Scientist: The target is the copper chaperone CopZ from Luteimonas: MEFHVRLGENRIDLGAVEDALQSLDPAALADLDLATRTLRVSTSLDEARIAACLARTGFAVDAGAIERQPSTCCGGCGG

The starting binder is a nanobody: QVQLVESGGGLVQAGGSLRLSCAASGRTDDIHIVGWFRQAPGKEREIVGAILWRSGSTYYADSVRGRVTISRDYAQNTVYLQMNSLKPEDTAVYYCAAKVSKDVRFPLREEDFDYWGQGTQVTVSS

Where do they meet?

Colleague: The site includes the target's loop from Leu7 to Asp13, helical Leu14 and Gly15, the stretch from Asp31 to Ala35, and Arg37 and Arg40. The binder's CDR3 follows the loop, while CDR2 covers target Leu32 and Leu34. Numbering is sequential, with no antibody scheme. All structures here are modeled, so every effect on binding is a prediction.

Scientist: Would Lys102Arg with Val104Pro make the binder better?

Colleague: Probably not; it looks worse. These CDR3 positions originally make backbone hydrogen bonds to target Leu14 and Ile12, and the variant has no reliable placement. Proline lacks an amide hydrogen, which may disrupt that pairing.

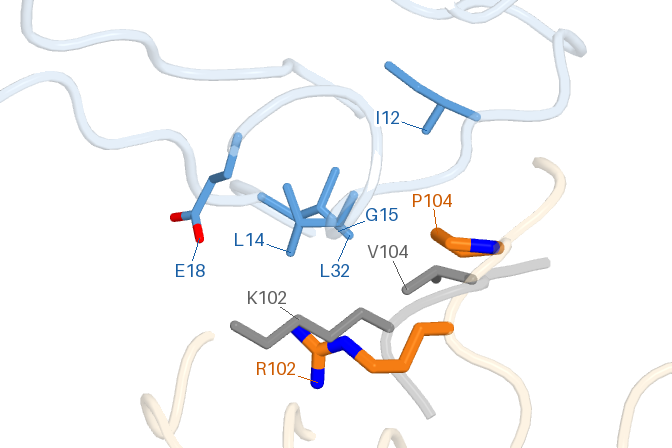
Lys102Arg and Val104Pro, with old side chains gray, new ones orange, and target Ile12, Leu14, Gly15 and Leu32 blue. Each close-up shows one of several predicted models, with close polar atoms joined by dashes; some don't hold up in repeat predictions, and the text doesn't count them.

Scientist: How would you describe the impact of Tyr59Leu with Leu108Phe?

Colleague: Negligible, the prediction suggests. Binder position 59 still rests against target Leu34, and Phe108 joins it there without evident benefit. The starting design stays.

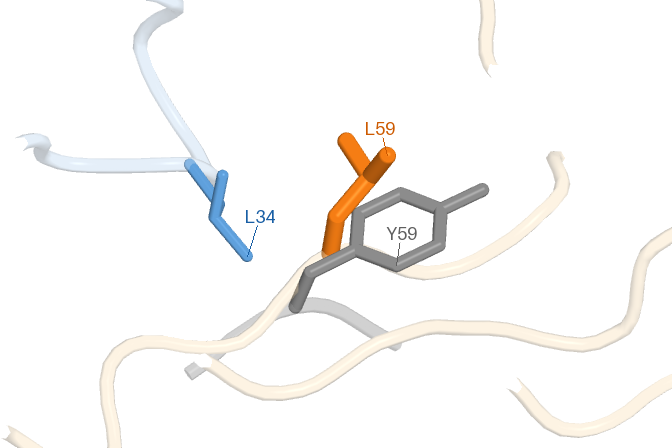
Tyr59Leu beside target Leu34.

Scientist: If we swap in His32Phe and Leu52Ala, does the binder hold on any differently?

Colleague: Yes, it is predicted to hold better, and becomes the running best. In CDR1, histidine only grazes target Leu14, whereas phenylalanine covers target Leu14 and Leu32. Binder Ala52 gives up target Leu32 but keeps Leu34. Binder Ile33 also reaches that Leu34, and Ser57 gains a hydrogen bond to target Asp33. A nonpolar ring plausibly suits these leucines, though either swap could be responsible.

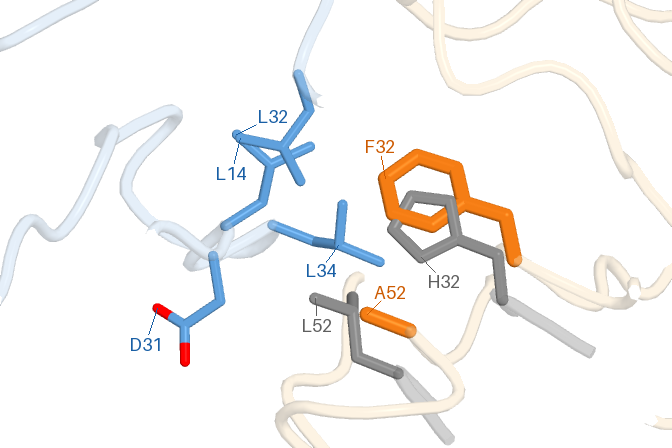
His32Phe and Leu52Ala beside target Leu14, Leu32 and Leu34.

Scientist: Would Ala52Leu, Lys102Asn and Asp103Phe improve on that?

Colleague: Probably not; the modeled result is worse. Binder Asn102 keeps the backbone bond to target Leu14, but Phe103 trades a salt bridge with target Arg11 for packing along Arg11 to Asp13. The new contacts of binder Ile33 and Ser57 also disappear. Losing the charge pair may contribute.

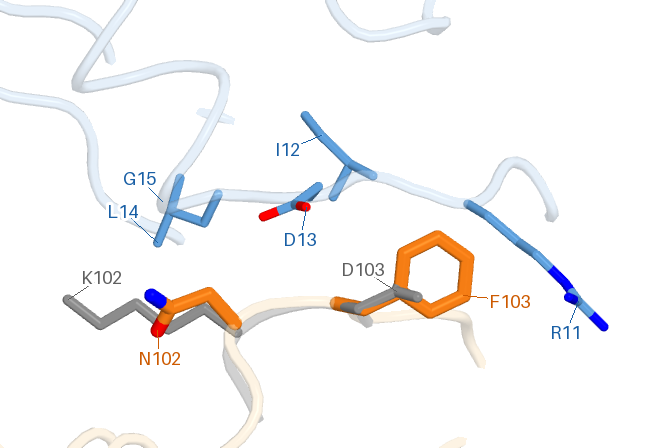
Lys102Asn and Asp103Phe along target Arg11 to Gly15.

Scientist: What impact do Ile51Phe, Ser55Ala and Phe106Asp have?

Colleague: Strongly negative, by prediction, with no dependable pose. In the running best, Ser55 hydrogen-bonds to the backbone of target Leu32, and Phe106 lies against target Leu34 and Arg37. Removing that hydroxyl or putting a charge beside leucine could hurt, as could enlarging binder position 51.

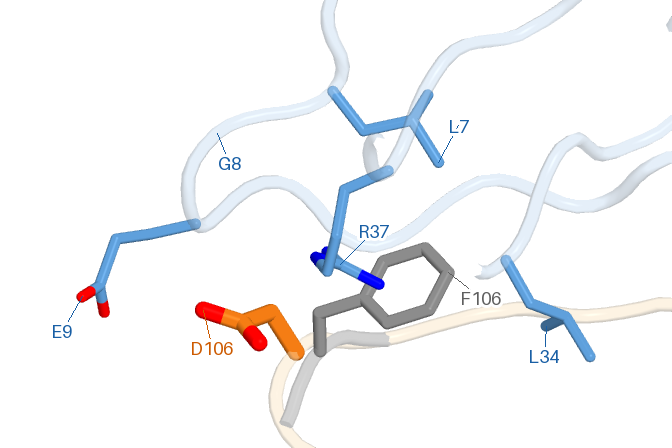
Phe106Asp near target Leu7, Glu9, Leu34 and Arg37.

Scientist: With Ala52Phe and Arg105Leu, does the hold change?

Colleague: Yes, it is expected to weaken greatly. Binder Arg105 sits against the similarly charged target Arg11, so replacing it might offer relief, yet the variant cannot be placed with confidence. Phenylalanine may be too bulky where Ala52 meets target Leu34.

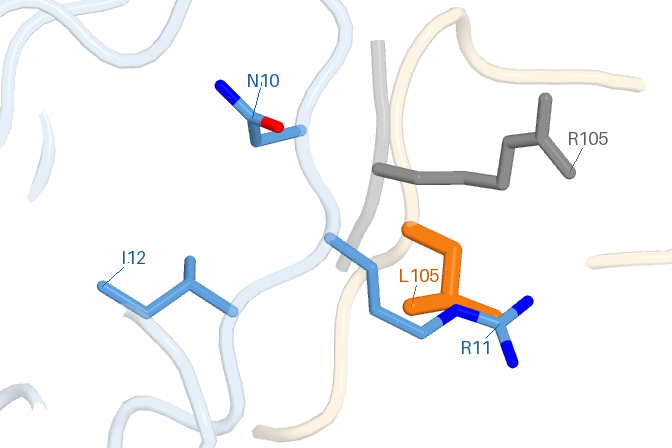
Arg105Leu, laid onto the earlier design's pose, near target Asn10, Arg11 and Ile12.

Scientist: Would Phe32Trp, Ala52Phe and Arg105Asn help?

Colleague: Probably not; this looks far worse, again without a trustworthy pose. Two side chains facing the target's leucines grow at once. Both this trial and the previous one contain Ala52Phe, suggesting crowding, but both also replace binder Arg105.

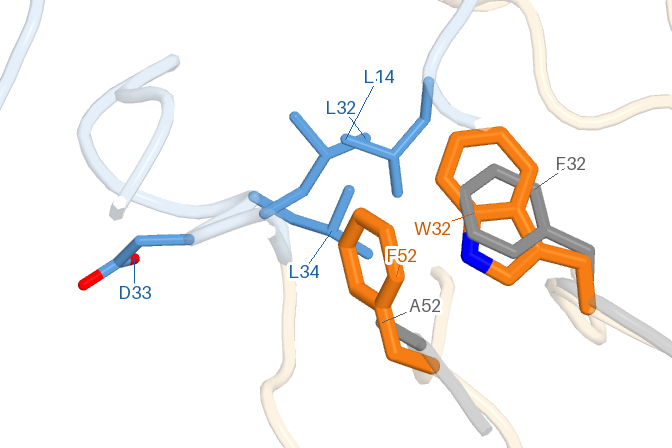
Phe32Trp and Ala52Phe, laid onto the earlier design's pose, near target Leu14, Leu32 and Leu34.

Scientist: How would you describe the effect of Ala52Gly with Ser55Asn?

Colleague: Positive, most likely, and the pair enters the running best. Binder Asn55 keeps the bond to target Leu32's backbone and adds a hydrogen bond to Asp31, while Gly52 only brushes target Leu34. The longer amide may bridge the two partners better than serine, though its effect is not isolated.

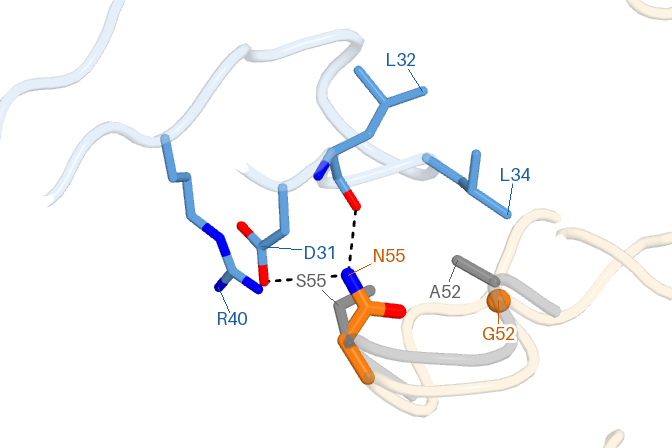
Ala52Gly and Ser55Asn beside target Asp31, Leu32 and Leu34.

Scientist: If we swap in Ser57Thr and Pro107Ile, is the hold any different?

Colleague: Yes, the predicted hold is far weaker. Binder Thr57 bonds to the target's backbone but merely packs against Asp33, where serine makes a hydrogen bond. Binder Ile107 loses proline's faint contact with target Glu9 and Arg37, and its neighbor Phe106 shifts from target Leu34 to Glu9. Proline may help position that ring.

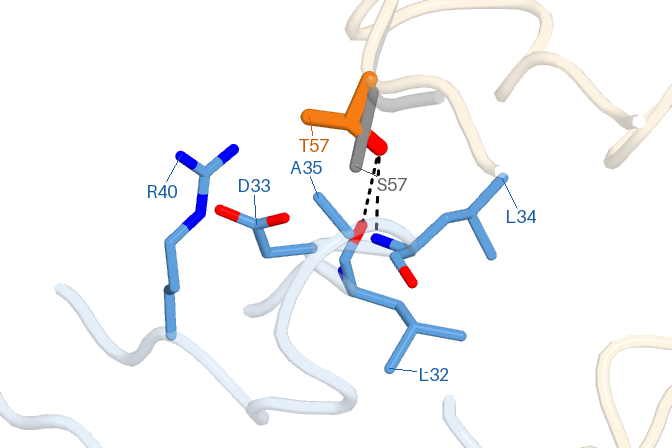
Ser57Thr beside target Leu32, Asp33 and Leu34.

Scientist: Would Ile51Trp, Gly52Leu and Arg105Gln make it better?

Colleague: Probably not; it looks unchanged, so the running best stays. Binder Gln105 bonds to target Glu9's backbone, Leu52 covers target Leu32 and Leu34, and binder Arg54 gains a salt bridge with target Glu18. Binder Trp51 scarcely engages, while Ile33, Ser57 and Val104 each lose a contact. The gains and losses may cancel.

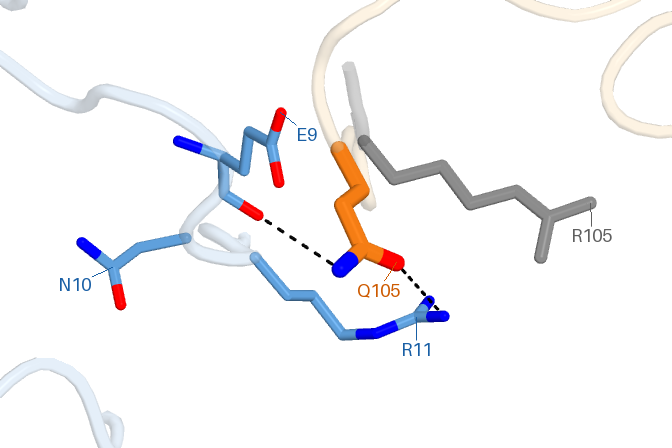
Arg105Gln beside target Glu9, Asn10 and Arg11.

Scientist: And the impact of Gly52Leu with Tyr59Phe?

Colleague: Negligible, most likely, and neither is kept. Binder Phe59 meets target Leu34 as tyrosine does. Leucine at 52 again comes with contacts gained by binder Arg54 and lost by Ile33 and Ser57, suggesting an alternative, comparable seating of CDR2.

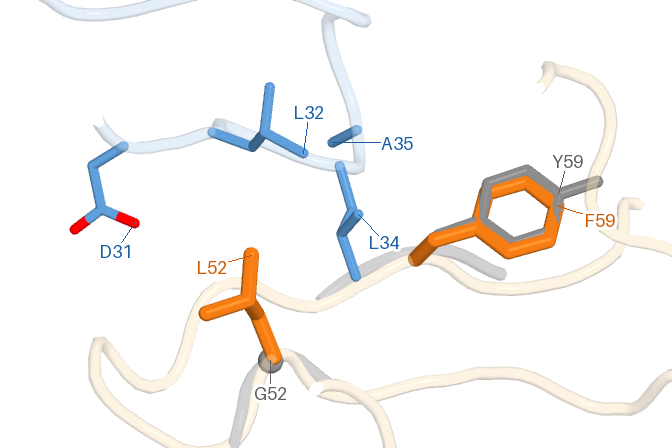
Gly52Leu and Tyr59Phe near target Leu32, Leu34 and Ala35.

Scientist: Do Ala50Leu, Tyr59Leu and Pro107Ile alter the grip?

Colleague: Yes, it is predicted to loosen badly, and no credible pose emerges. Binder Leu59 is tolerated in an earlier trial, so suspicion falls on added bulk at position 50, near target Leu34, or on losing the proline again.

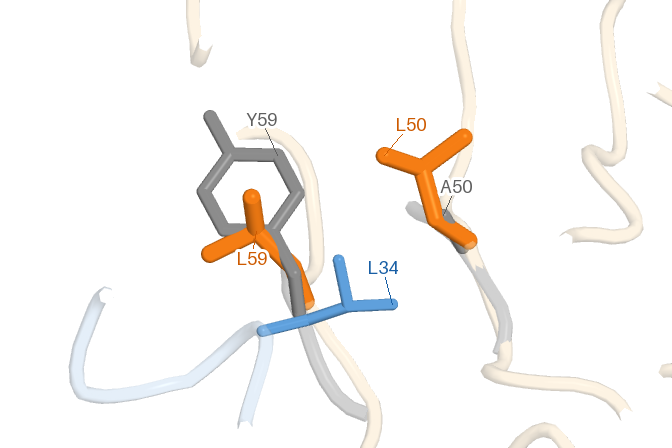
Ala50Leu and Tyr59Leu around target Leu34.

Scientist: Would Trp53Arg, Tyr59Phe and Arg105Gln improve the binder?

Colleague: Probably, yes, and all three join the running best. Binder Gln105 still lies against target Arg11, now without a like charge, and bonds to Glu9's backbone. Binder Phe59 stays on target Leu34, although Ser57 loses its bond to target Asp33. Neither residue at binder position 53 makes a lasting contact. Since the other two swaps also appear in neutral trials, the contacts do not fully explain the gain.

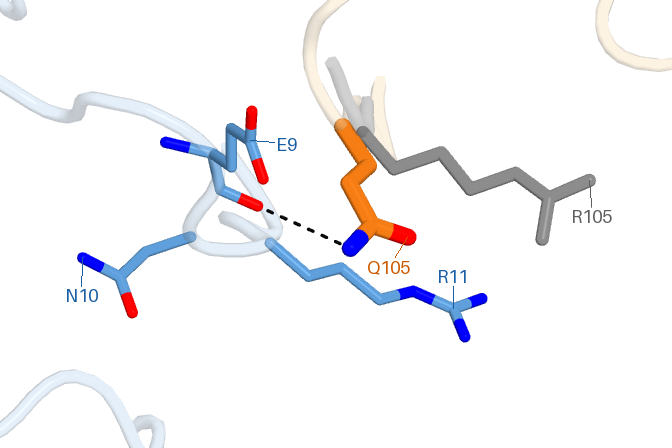
Arg105Gln with target Glu9, Asn10 and Arg11.

Scientist: How would you describe the impact of Lys99Met with Asp103Arg?

Colleague: Negative, according to the prediction. Binder Arg103 puts a positive charge beside target Arg11 in place of a salt bridge, and Gln105 loses its backbone bond. Binder position 99 has no stable contact either way, so charge reversal is the likelier cause.

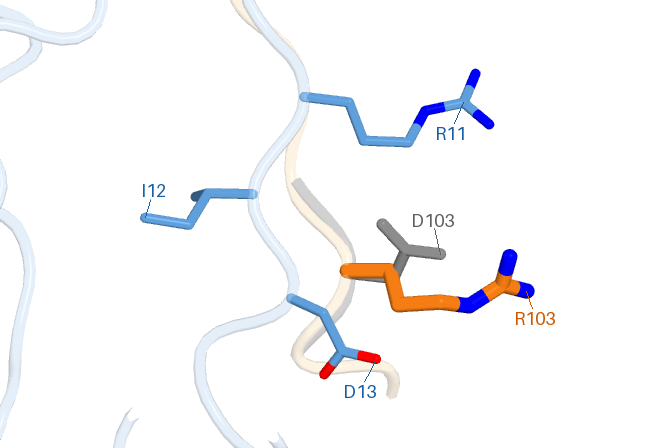
Asp103Arg beside target Arg11, Ile12 and Asp13.

Scientist: If we swap in Asn55Gln and Asp103His, does it hold differently?

Colleague: Yes, the computed hold is much poorer. Binder Gln55 loses both hydrogen bonds, to target Asp31 and Leu32, perhaps because its amide reaches too far. Binder His103 bonds to target Asp13 but gives up the salt bridge to Arg11.

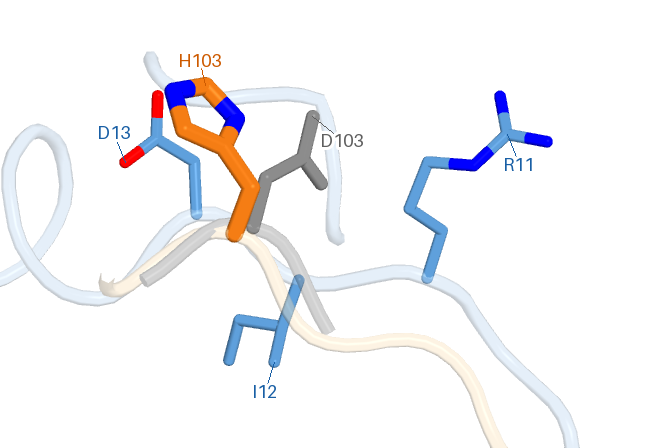
Asp103His beside target Arg11, Ile12 and Asp13.

Scientist: Would Gly52Leu, Asn55Ser and Lys99Met be an improvement?

Colleague: Probably not; it looks far worse. Binder Leu52 covers target Leu32 and Leu34, but Ser55 makes neither of asparagine's hydrogen bonds, and Gln105 loses its bond to target Glu9. Leucine at 52 is tolerated alongside Asn55, which points toward the lost amide without proving it.

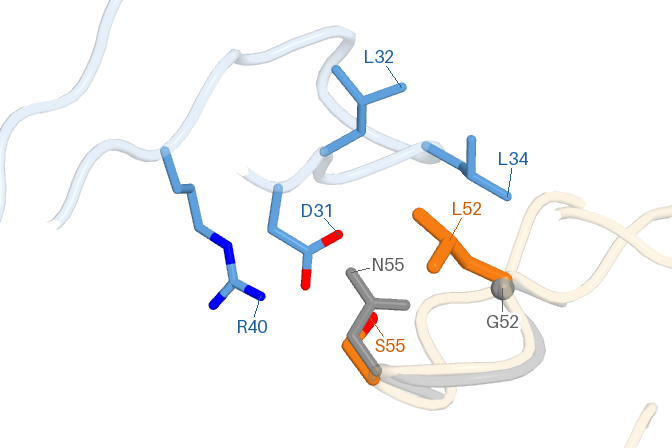
Gly52Leu and Asn55Ser near target Asp31, Leu32, Leu34 and Arg40.

Scientist: Which design comes out best overall?

Colleague: The one carrying His32Phe, Leu52Gly, Trp53Arg, Ser55Asn, Tyr59Phe and Arg105Gln. It is predicted to be far better than the start, with moderate confidence in its interface: QVQLVESGGGLVQAGGSLRLSCAASGRTDDIFIVGWFRQAPGKEREIVGAIGRRNGSTFYADSVRGRVTISRDYAQNTVYLQMNSLKPEDTAVYYCAAKVSKDVQFPLREEDFDYWGQGTQVTVSS

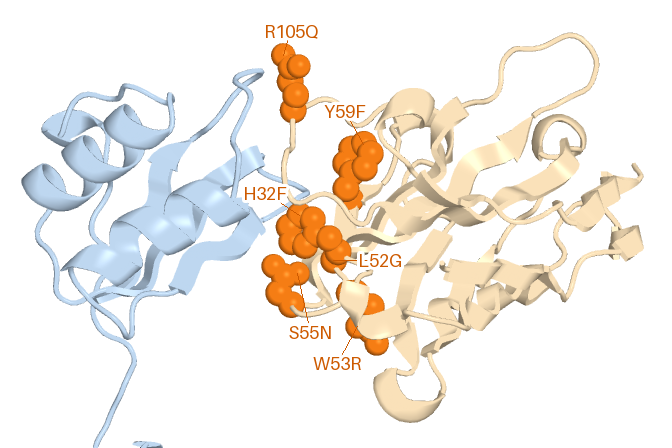
The final complex, with the target pale blue, the binder pale orange, and side chains that differ from the start as orange spheres.

Scientist: So what does this target want from a binder?

Colleague: The predictions favor nonpolar cover for its leucines: binder Phe32 on target Leu14 and Leu32, and binder Ile33, Phe59 and Phe106 around target Leu34. They also favor well-fitted polar partners: asparagine at 55 for target Asp31 and the Leu32 backbone, serine at 57 for the Leu34 backbone, aspartate at 103 for Arg11, and neutral glutamine at 105 for the Glu9 backbone. Binder Lys102 and Val104 supply backbone pairing with target Leu14 and Ile12.

Binder position 52 does well small and sometimes tolerates leucine. The predictions discourage phenylalanine there, proline at 104, aspartate at 106, and replacing Asn55, Asp103 or Pro107. Because the swaps come in groups, each preference remains an inference.